Student: A methionine on one of the target's helices has binder residues gathered all around it. The target is a cyclin-like domain-containing protein from a Nitrosopumilales archaeon, with this sequence: MTYMSTRQLQQKEHMEKLLLEFATKLDIHDNHVIEKADNIFKQAFTNGLVKGRSVSTMICAAIYAACHLSNIPISLGDVCSACNTKRNDLGRCYRELVVELDLKITQSDSGEYIDKVINSLRSNMTNTKFNLIQQTKTSALVLVNKAKHNNLLDGRDPISSAATALYIACMMSSIDISQAEIARAVGIAPVTIRNHYKVFKQLLKK

The starting design is a 76-residue minibinder: DPINFVPITDEIIERGRREAARQDPAFRGRWRETFRGRNLVVLRDGDRAIVVIALREGNPVFAARNNELRSSSFTP

Backbone model:
Amino acid sequence: MTYMSTRQLQQKEHMEKLLLEFATKLDIHDNHVIEKADNIFKQAFTNGLVKGRSVSTMICAAIYAACHLSNIPISLGDVCSACNTKRNDLGRCYRELVVELDLKITQSDSGEYIDKVINSLRSNMTNTKFNLIQQTKTSALVLVNKAKHNNLLDGRDPISSAATALYIACMMSSIDISQAEIARAVGIAPVTIRNHYKVFKQLLKK
Amino acid sequence: DPINFVPITDEIIERGRREAARQDPAFRGRWRETFRGRNLVVLRDGDRAIVVIALREGNPVFAARNNELRSSSFTP
């Protein structure tokens, strides 16, 4: 048991309250996820990862990481919209958490991440095109699962993996959609899809 | 395109069916074509699916798990 000053207790309670406020804005009510996010943020704080960074952005990155450790499909775009964080700062903070805290982010086998990417595209296309893209879900899921079973996706963001697999499935299905369109829908950079495409390409050459 | 894709053909689809059954007896069935793109086809038997991808080099057959193709994967 470690003594904490009144000021230290107040700061800890403030950070816990702020984390809960952001989780609520993201419609996250599962106490296991919230506790995981809080634990990740406290580890980041203890390890000096918050120094020189926005506390709010690091809290949001911890929530994002906790969701993906719990297989809850949330995009960086969702967090940016709900919490008014900058996409690049959030992405950087998240990657730092994963690497420095050795977070074991895994890919989902359920297709929920593919659904999330598809649904994020809904507002920017016709019903006909959206329905065609939905028919590629099976192909995209198979690509993710095969890449996962070949250990090609270790440590990679599951939204980015799903987005890239969907792009490839659409390309193989002659559906006109760009890397930029998919990337914008989920709040990642187009270069992320281009780089992950190379990973999936290894799978398809065999 | 930069990946070695070739147009899907009925011959490639039939090879894909045979390869799926060779890899796993669970993929033997009365497969119905439900979706065809330029370089792939999706074949279904109820909740089960096979994805056949046409490549210049090799004949990869990818398969989906049955429970992942059910309504739990639908969009609202």
């Amino acid at each position: 048991m470690t003594y904490m000053s009144t000021r230290q207790l107040q700061q800890k309670e403030h950070m816990e309250k702020l984390l809960l406020e952001f989780a609520t804005k993201l419609d996250i009510h599962d106490n296991h996820v919230i506790e995981k996010a809080d634990n990740i943020f406290k580890q980041a704080f203890t390890n000096g990862l918050v120094k020189g960074r926005s506390v709010s952005t690091m809290i949001c990155a911890a929530i994002y990481a906790a969701c993906h450790l719990s297989n809850i499909p949330i995009s960086l775009g969702d967090v940016c919209s709900a919490c008014n964080t900058k996409r690049n700062d959030l992405g950087r903070c998240y990657r730092e958490l994963v690497v420095e805290l050795d977070l074991k982010i895994t890919q989902s086998d359920s297709g929920e991440y593919i659904d999330k990417v598809i649904n994020s595209l809904r507002s920017n296309m016709t019903n006909t095109k959206f329905n065609l893209i939905q028919q590629t879900k099976t192909s995209a899921l198979v690509l993710v699962n095969k890449a996962k079973h070949n250990n090609l996706l270790d440590g990679r963001d599951p939204i980015s993996s799903a987005a890239t697999a969907l792009y490839i499935a659409c390309m193989m299905s002659s559906i006109d959609i760009s890397q930029a369109e998919i990337a914008r829908a989920v709040g990642i950079a187009p270069v992320t899809i281009r780089n992950h495409y190379k990973v999936f390409k290894q799978l398809l050459k065999k | 395109d930069p990946i070695n894709f070739v147009p899907i053909t009925d011959e490639i689809i039939e090879r894909g069916r045979r390869e799926a059954a060779r890899q796993d007896p669970a993929f033997r069935g009365r497969w119905r074509e439900t979706f065809r793109g330029r370089n792939l086809v999706v074949l279904r038997d109820g909740d089960r699916a096979i994805v056949v991808i046409a490549l210049r080099e090799g004949n990869p057959v990818f398969a989906a798990r049955n429970n992942e193709l059910r309504s739990s994967s639908f969009t609202p």

How do they meet?

Tutor: The structures and outcomes here are all computed, and none is measured. That methionine is M172. The binder's F5, L40 and I53 rest against it, and N39 hydrogen-bonds to it backbone to backbone. Binder F35 lies on target Q135 and S173, while binder F62 reaches target V142, K146, L203 and L204. We compare each variant with the incumbent, the best design so far.

Student: What happens with N4K and R70L together?

Tutor: Predicted binding is much stronger, and this variant becomes the incumbent. Neither loop position 4 nor position 70 on strand 5 touches the target steadily, before or after. The pose shifts, though: binder P60 meets target L204, and binder N67 and L69 engage target N145, while F62 leaves L203 and L204, and I3 leaves Y197. The benefit may be indirect, and neither mutation can be credited alone.

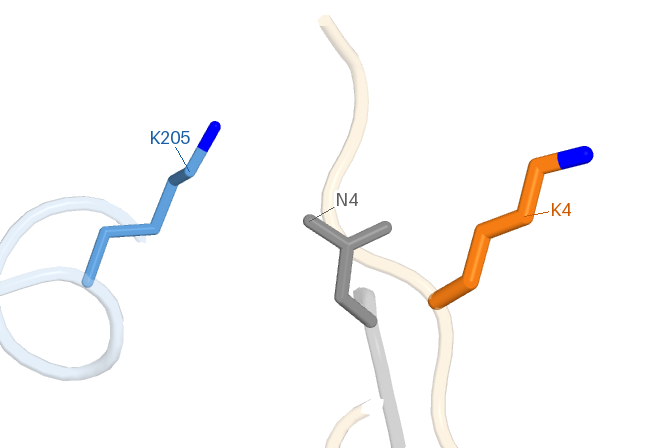
N4K near target K205, with the old side chain gray, the new one orange and target residues blue. Here and below, any dashes link polar atoms that lie close in one sampled model; the text counts only contacts that most of the models share.

Student: What about F35N with S72R?

Tutor: That ranks far worse, and no reliable pose emerges. In the incumbent, F35 on strand 1 covers target Q135, T136 and S173, and S72 on strand 5 hydrogen-bonds to target K146. Asparagine gives up a broad ring, and arginine brings positive charge toward a lysine. Either could be responsible.

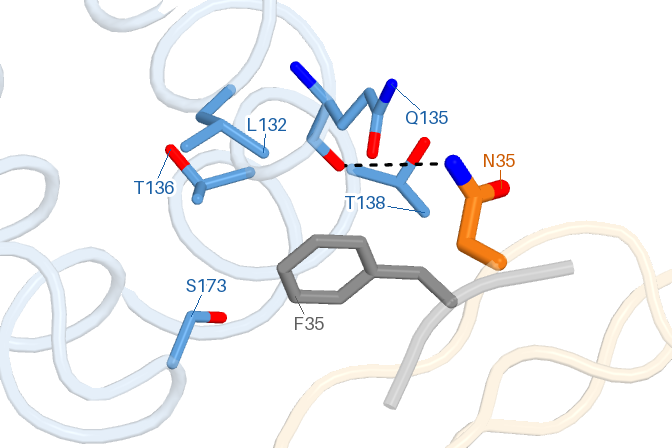
F35N beside target L132, Q135, T136, T138 and S173.

Student: And F35N with E68T?

Tutor: Predicted binding is again much weaker, with the binder's placement uncertain. E68, on strand 5, only grazes target N145, so it has little contact to lose. That makes the shared F35N the likelier cause, though it is never tested alone.

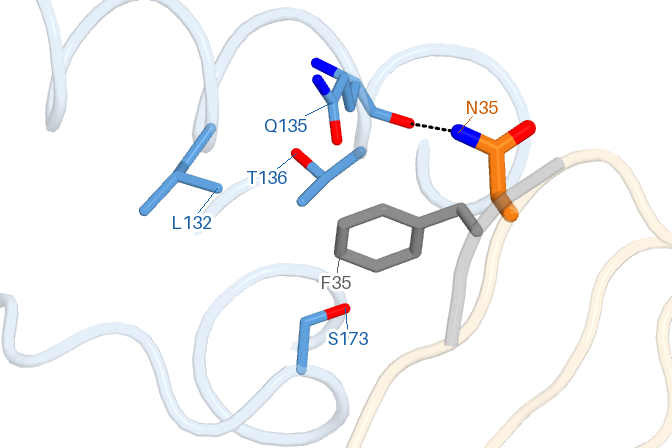
F35N with target L132, Q135, T136 and S173.

Student: How do R44E and E57D fare?

Tutor: They are predicted to impair binding severely, and no convincing complex forms. R44 on strand 2 hydrogen-bonds to target T138, whereas E57 sits in a loop without lasting contact. Glutamate is shorter than arginine and oppositely charged, so it may be unable to keep that bond, but E57D could contribute too.

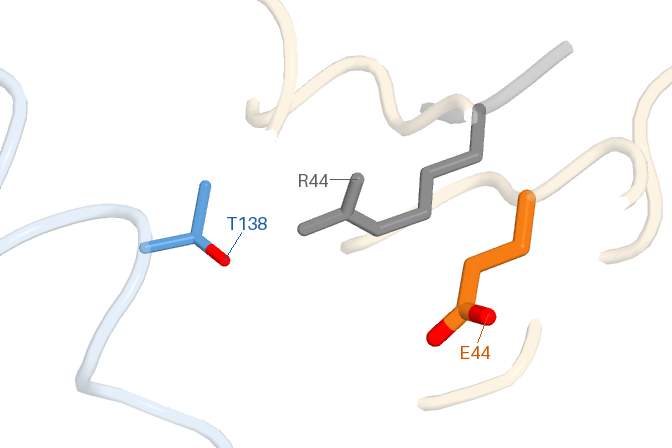
R44E next to target T138.

Student: What does E57Q do alone?

Tutor: It ranks better and is carried forward. Glutamine keeps roughly the shape of glutamate while removing its negative charge. Neither holds a steady contact with the target, so the contacts don't explain the gain.

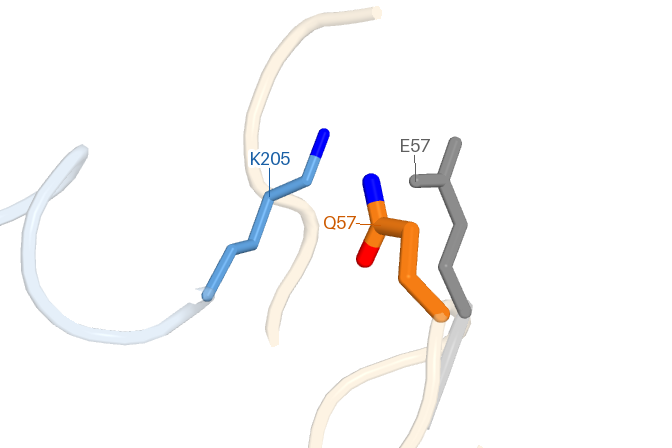
E57Q and target K205.

Student: Suppose we add F35Y and S71E.

Tutor: The variant is predicted to bind far more weakly and has no dependable pose. Tyrosine adds a hydroxyl to the ring that lies against target Q135, T136 and S173. Glutamate adds charge on strand 5, where serine has no regular target partner. This pair alone cannot tell us which matters.

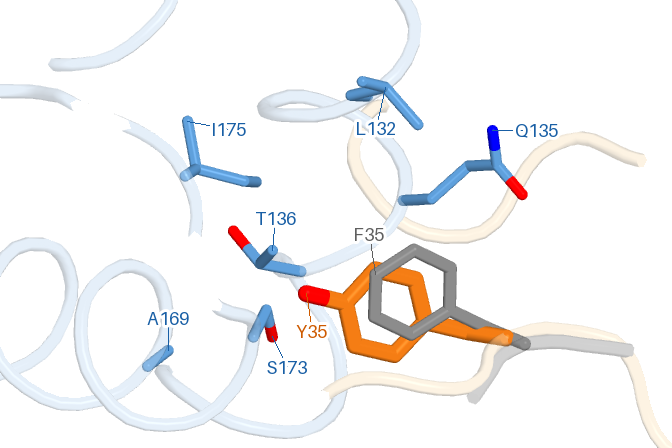
F35Y, with the variant laid onto the earlier design's pose, among target L132, Q135, T136, A169, S173 and I175.

Student: Then what about S71E by itself?

Tutor: It also ranks far worse, again without a trustworthy pose. S71E is therefore enough to account for the previous result, and F35Y remains an open question. Since S71 has no steady target contact, the cause is unclear. Perhaps a longer, charged side chain unsettles the strand that carries L69 and S72.

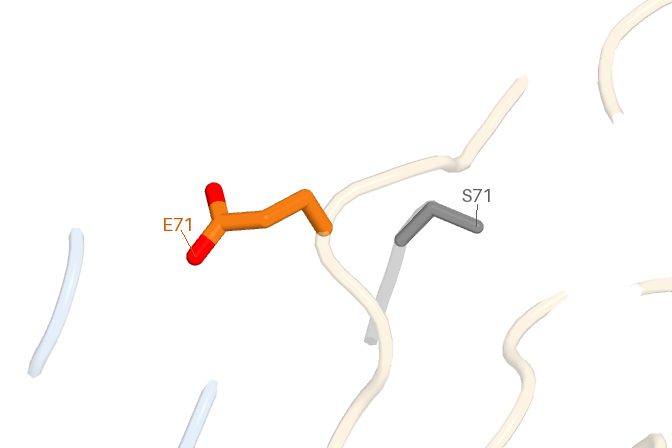
S71E, with the variant laid onto the earlier design's pose and no target residue close enough to draw.

Student: How does I3V with L40Y compare?

Tutor: Predicted binding is much weaker, and the binder finds no clear placement. In the incumbent, loop residue I3 leans on target K201 and K205, and L40 on strand 2 presses against M172. Valine shortens the first side chain, while tyrosine may be too bulky for the second site. Their effects can't be separated.

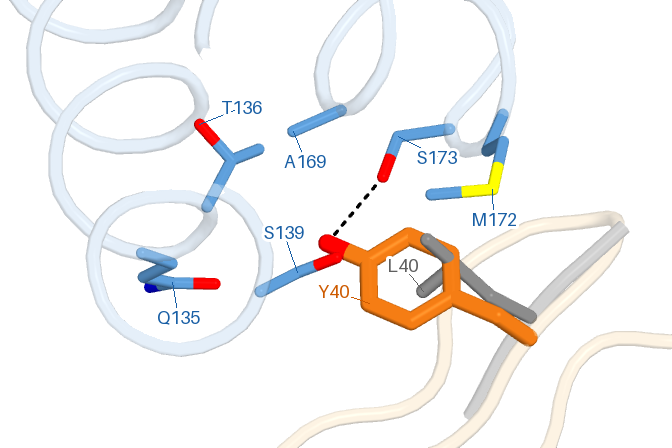
L40Y amid target Q135, T136, S139, A169, M172 and S173.

Student: And F5Y with L69F?

Tutor: This pair is predicted to impair binding greatly, leaving the pose unresolved. F5 reaches from its loop to target M171, M172, K201 and L204, a mostly greasy patch where a hydroxyl may lack a partner. L69 on strand 5 fits against target V142, N145, K146 and H149, where a rigid ring might not sit as well.

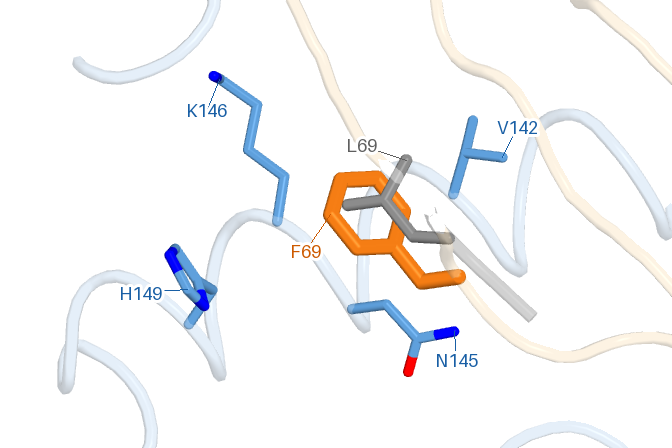
L69F facing target V142, N145, K146 and H149.

Student: What comes of F62M and L69Y?

Tutor: They rank far worse, although a pose remains. Methionine on strand 4 keeps F62's contacts with target V142 and K146 and adds L143. Tyrosine, however, only brushes N145, giving up the rest of leucine's patch. Binder F5 and P60 also lose target L204, and F74 loses K205. The contacts point more toward L69Y, without isolating it.

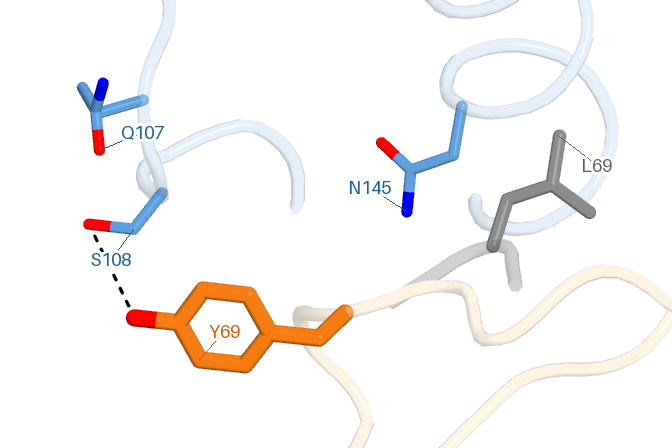
L69Y, with the old binder laid onto the new pose, near target Q107, S108 and N145.

Student: What about R38L with L40S?

Tutor: The variant is predicted to bind much more weakly. Loop residue R38 has a backbone-to-backbone hydrogen bond with target M172, and leucine there lies against S174 instead. Any side chain could in principle allow that bond, so its loss suggests the loop moves. Serine at 40 still touches M172 but offers less nonpolar surface. Binder D1 gains a backbone hydrogen bond to target K201, while the I3–K205, F5–L204 and R44–T138 contacts disappear.

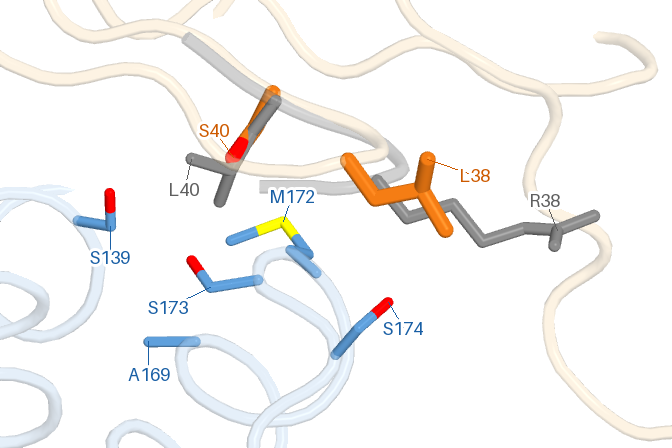
R38L and L40S with target S139, A169, M172, S173 and S174.

Student: And L40Q with P60M?

Tutor: Predicted binding is stronger, and both mutations join the incumbent. Glutamine stays against target M172 and adds hydrogen bonds to S139 and S173. It plausibly has the reach that serine lacks without the bulk of tyrosine. On strand 4, M60 only skims target L203 and L204, whereas proline rests on L204. Binder D1 gains a backbone hydrogen bond to K201, while I3 and F74 lose K205 and F5 loses L204. L40Q offers the clearer explanation, but P60M may share the credit.

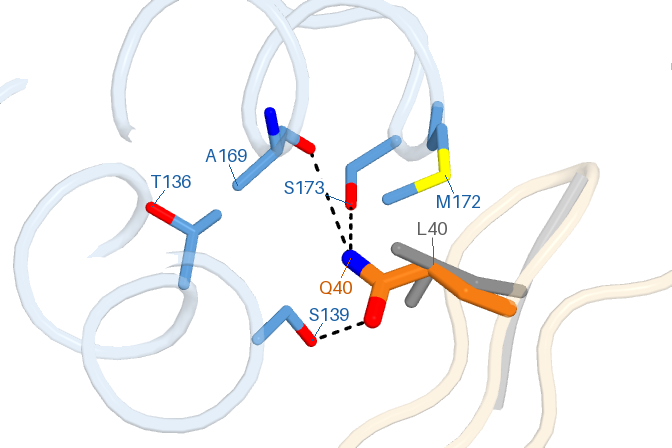
L40Q among target T136, S139, A169, M172 and S173.

Student: What does L69Q do?

Tutor: It ranks worse. Glutamine stays against target N145 and K146 and hydrogen-bonds to the K146 backbone, but it loses V142 and H149. Binder N67 also loses its bond to N145, and S72 no longer nestles against K146, although Q57 gains a bond to the target's K206 backbone. The new hydrogen bonds apparently don't make up for leucine's nonpolar fit.

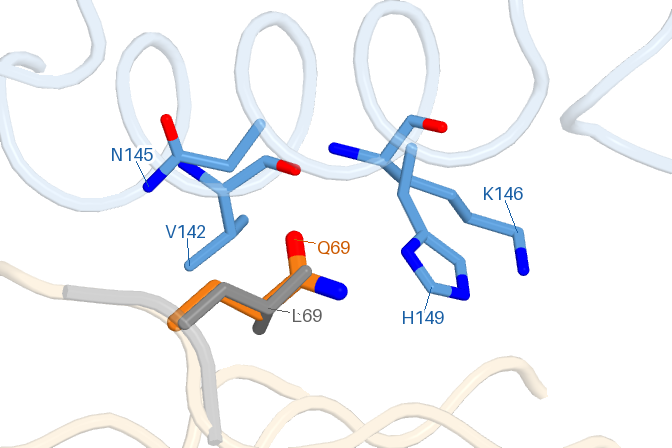
L69Q against target V142, N145, K146 and H149.

Student: How about D1W with F62V?

Tutor: Together they are predicted to impair binding sharply. D1, at the binder's N-terminus, has a salt bridge and a backbone hydrogen bond with target K201, and tryptophan keeps neither. The smaller valine at 62 retains target V142 but loses K146, and binder L69 slips off V142. Both mutations remove contacts, so either may matter.

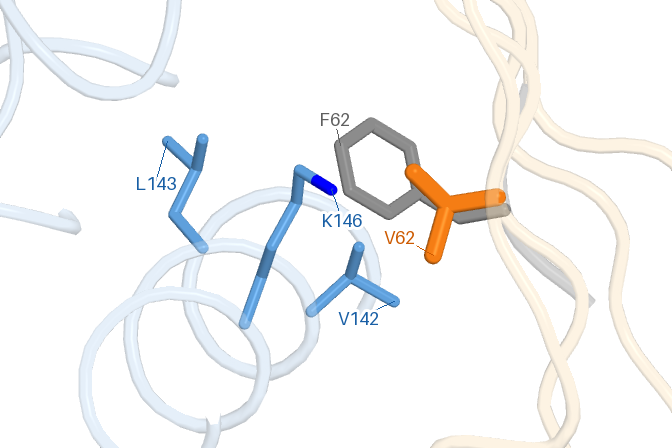
F62V beside target V142, L143 and K146.

Student: And F5Y with L69Q?

Tutor: Predicted binding is far weaker, with no credible pose. L69Q alone causes a milder decline and keeps a pose, so F5Y seems to add harm, as its earlier pairing with L69F also allows. A hydroxyl may be poorly tolerated where F5 meets target M171 and M172.

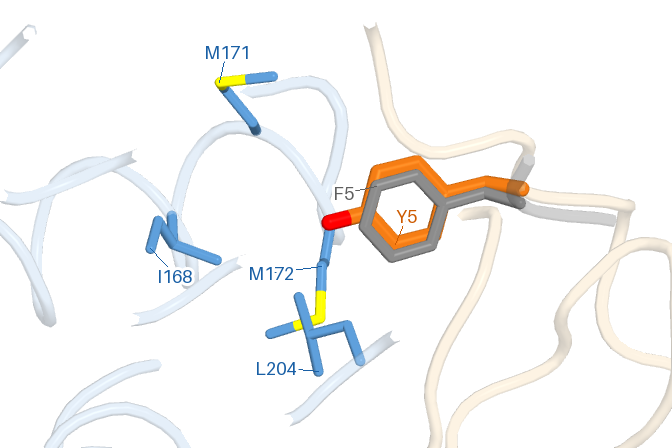
F5Y near target I168, M171, M172 and L204.

Student: Which design ranks best overall?

Tutor: The one carrying N4K, L40Q, E57Q, P60M and R70L. It ranks far better than the start, and its interface is predicted with confidence. Its sequence is: DPIKFVPITDEIIERGRREAARQDPAFRGRWRETFRGRNQVVLRDGDRAIVVIALRQGNMVFAARNNELLSSSFTP

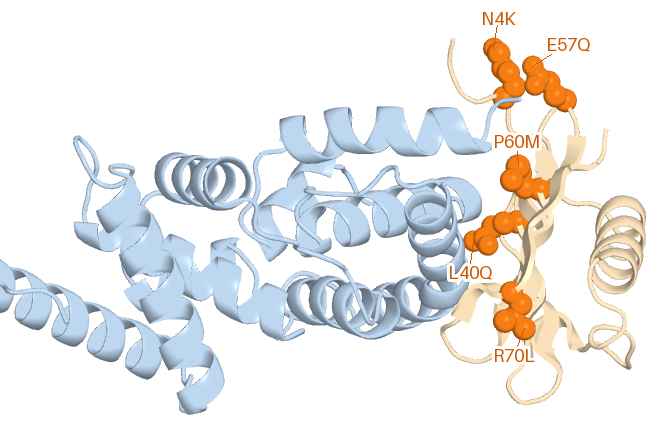
The whole final complex, with the target pale blue, the binder pale orange and side chains that differ from the start as orange spheres.

Student: So what does this target want from a binder?

Tutor: The predictions favor nonpolar cover around target M172, from binder F5 and I53, with backbone hydrogen bonds from R38 and N39. At binder position 40, the best design has a glutamine that touches the methionine while bonding to target S139 and S173. Beside it, F35 lays a ring over target Q135, T136 and S173.

Along the target helix bearing V142, N145 and K146, they favor hydrophobic side chains of the right size, namely binder F62 and L69, with leucine preferred to glutamine. Binder V42 and V51 cover target T138, and I3 and L55 cover L204. The polar pairs to keep are binder D1 with K201, R44 with T138, N67 with N145 and S72 with K146.

They argue against S71E and L69Q directly. Less certainly, since these mutations come in pairs, they argue against tyrosine at 5, asparagine at 35, tyrosine or serine at 40, smaller side chains at 62 and rings at 69. Positions without steady target contact also deserve care, since the predictions favor glutamine over glutamate at 57 and serine over glutamate at 71.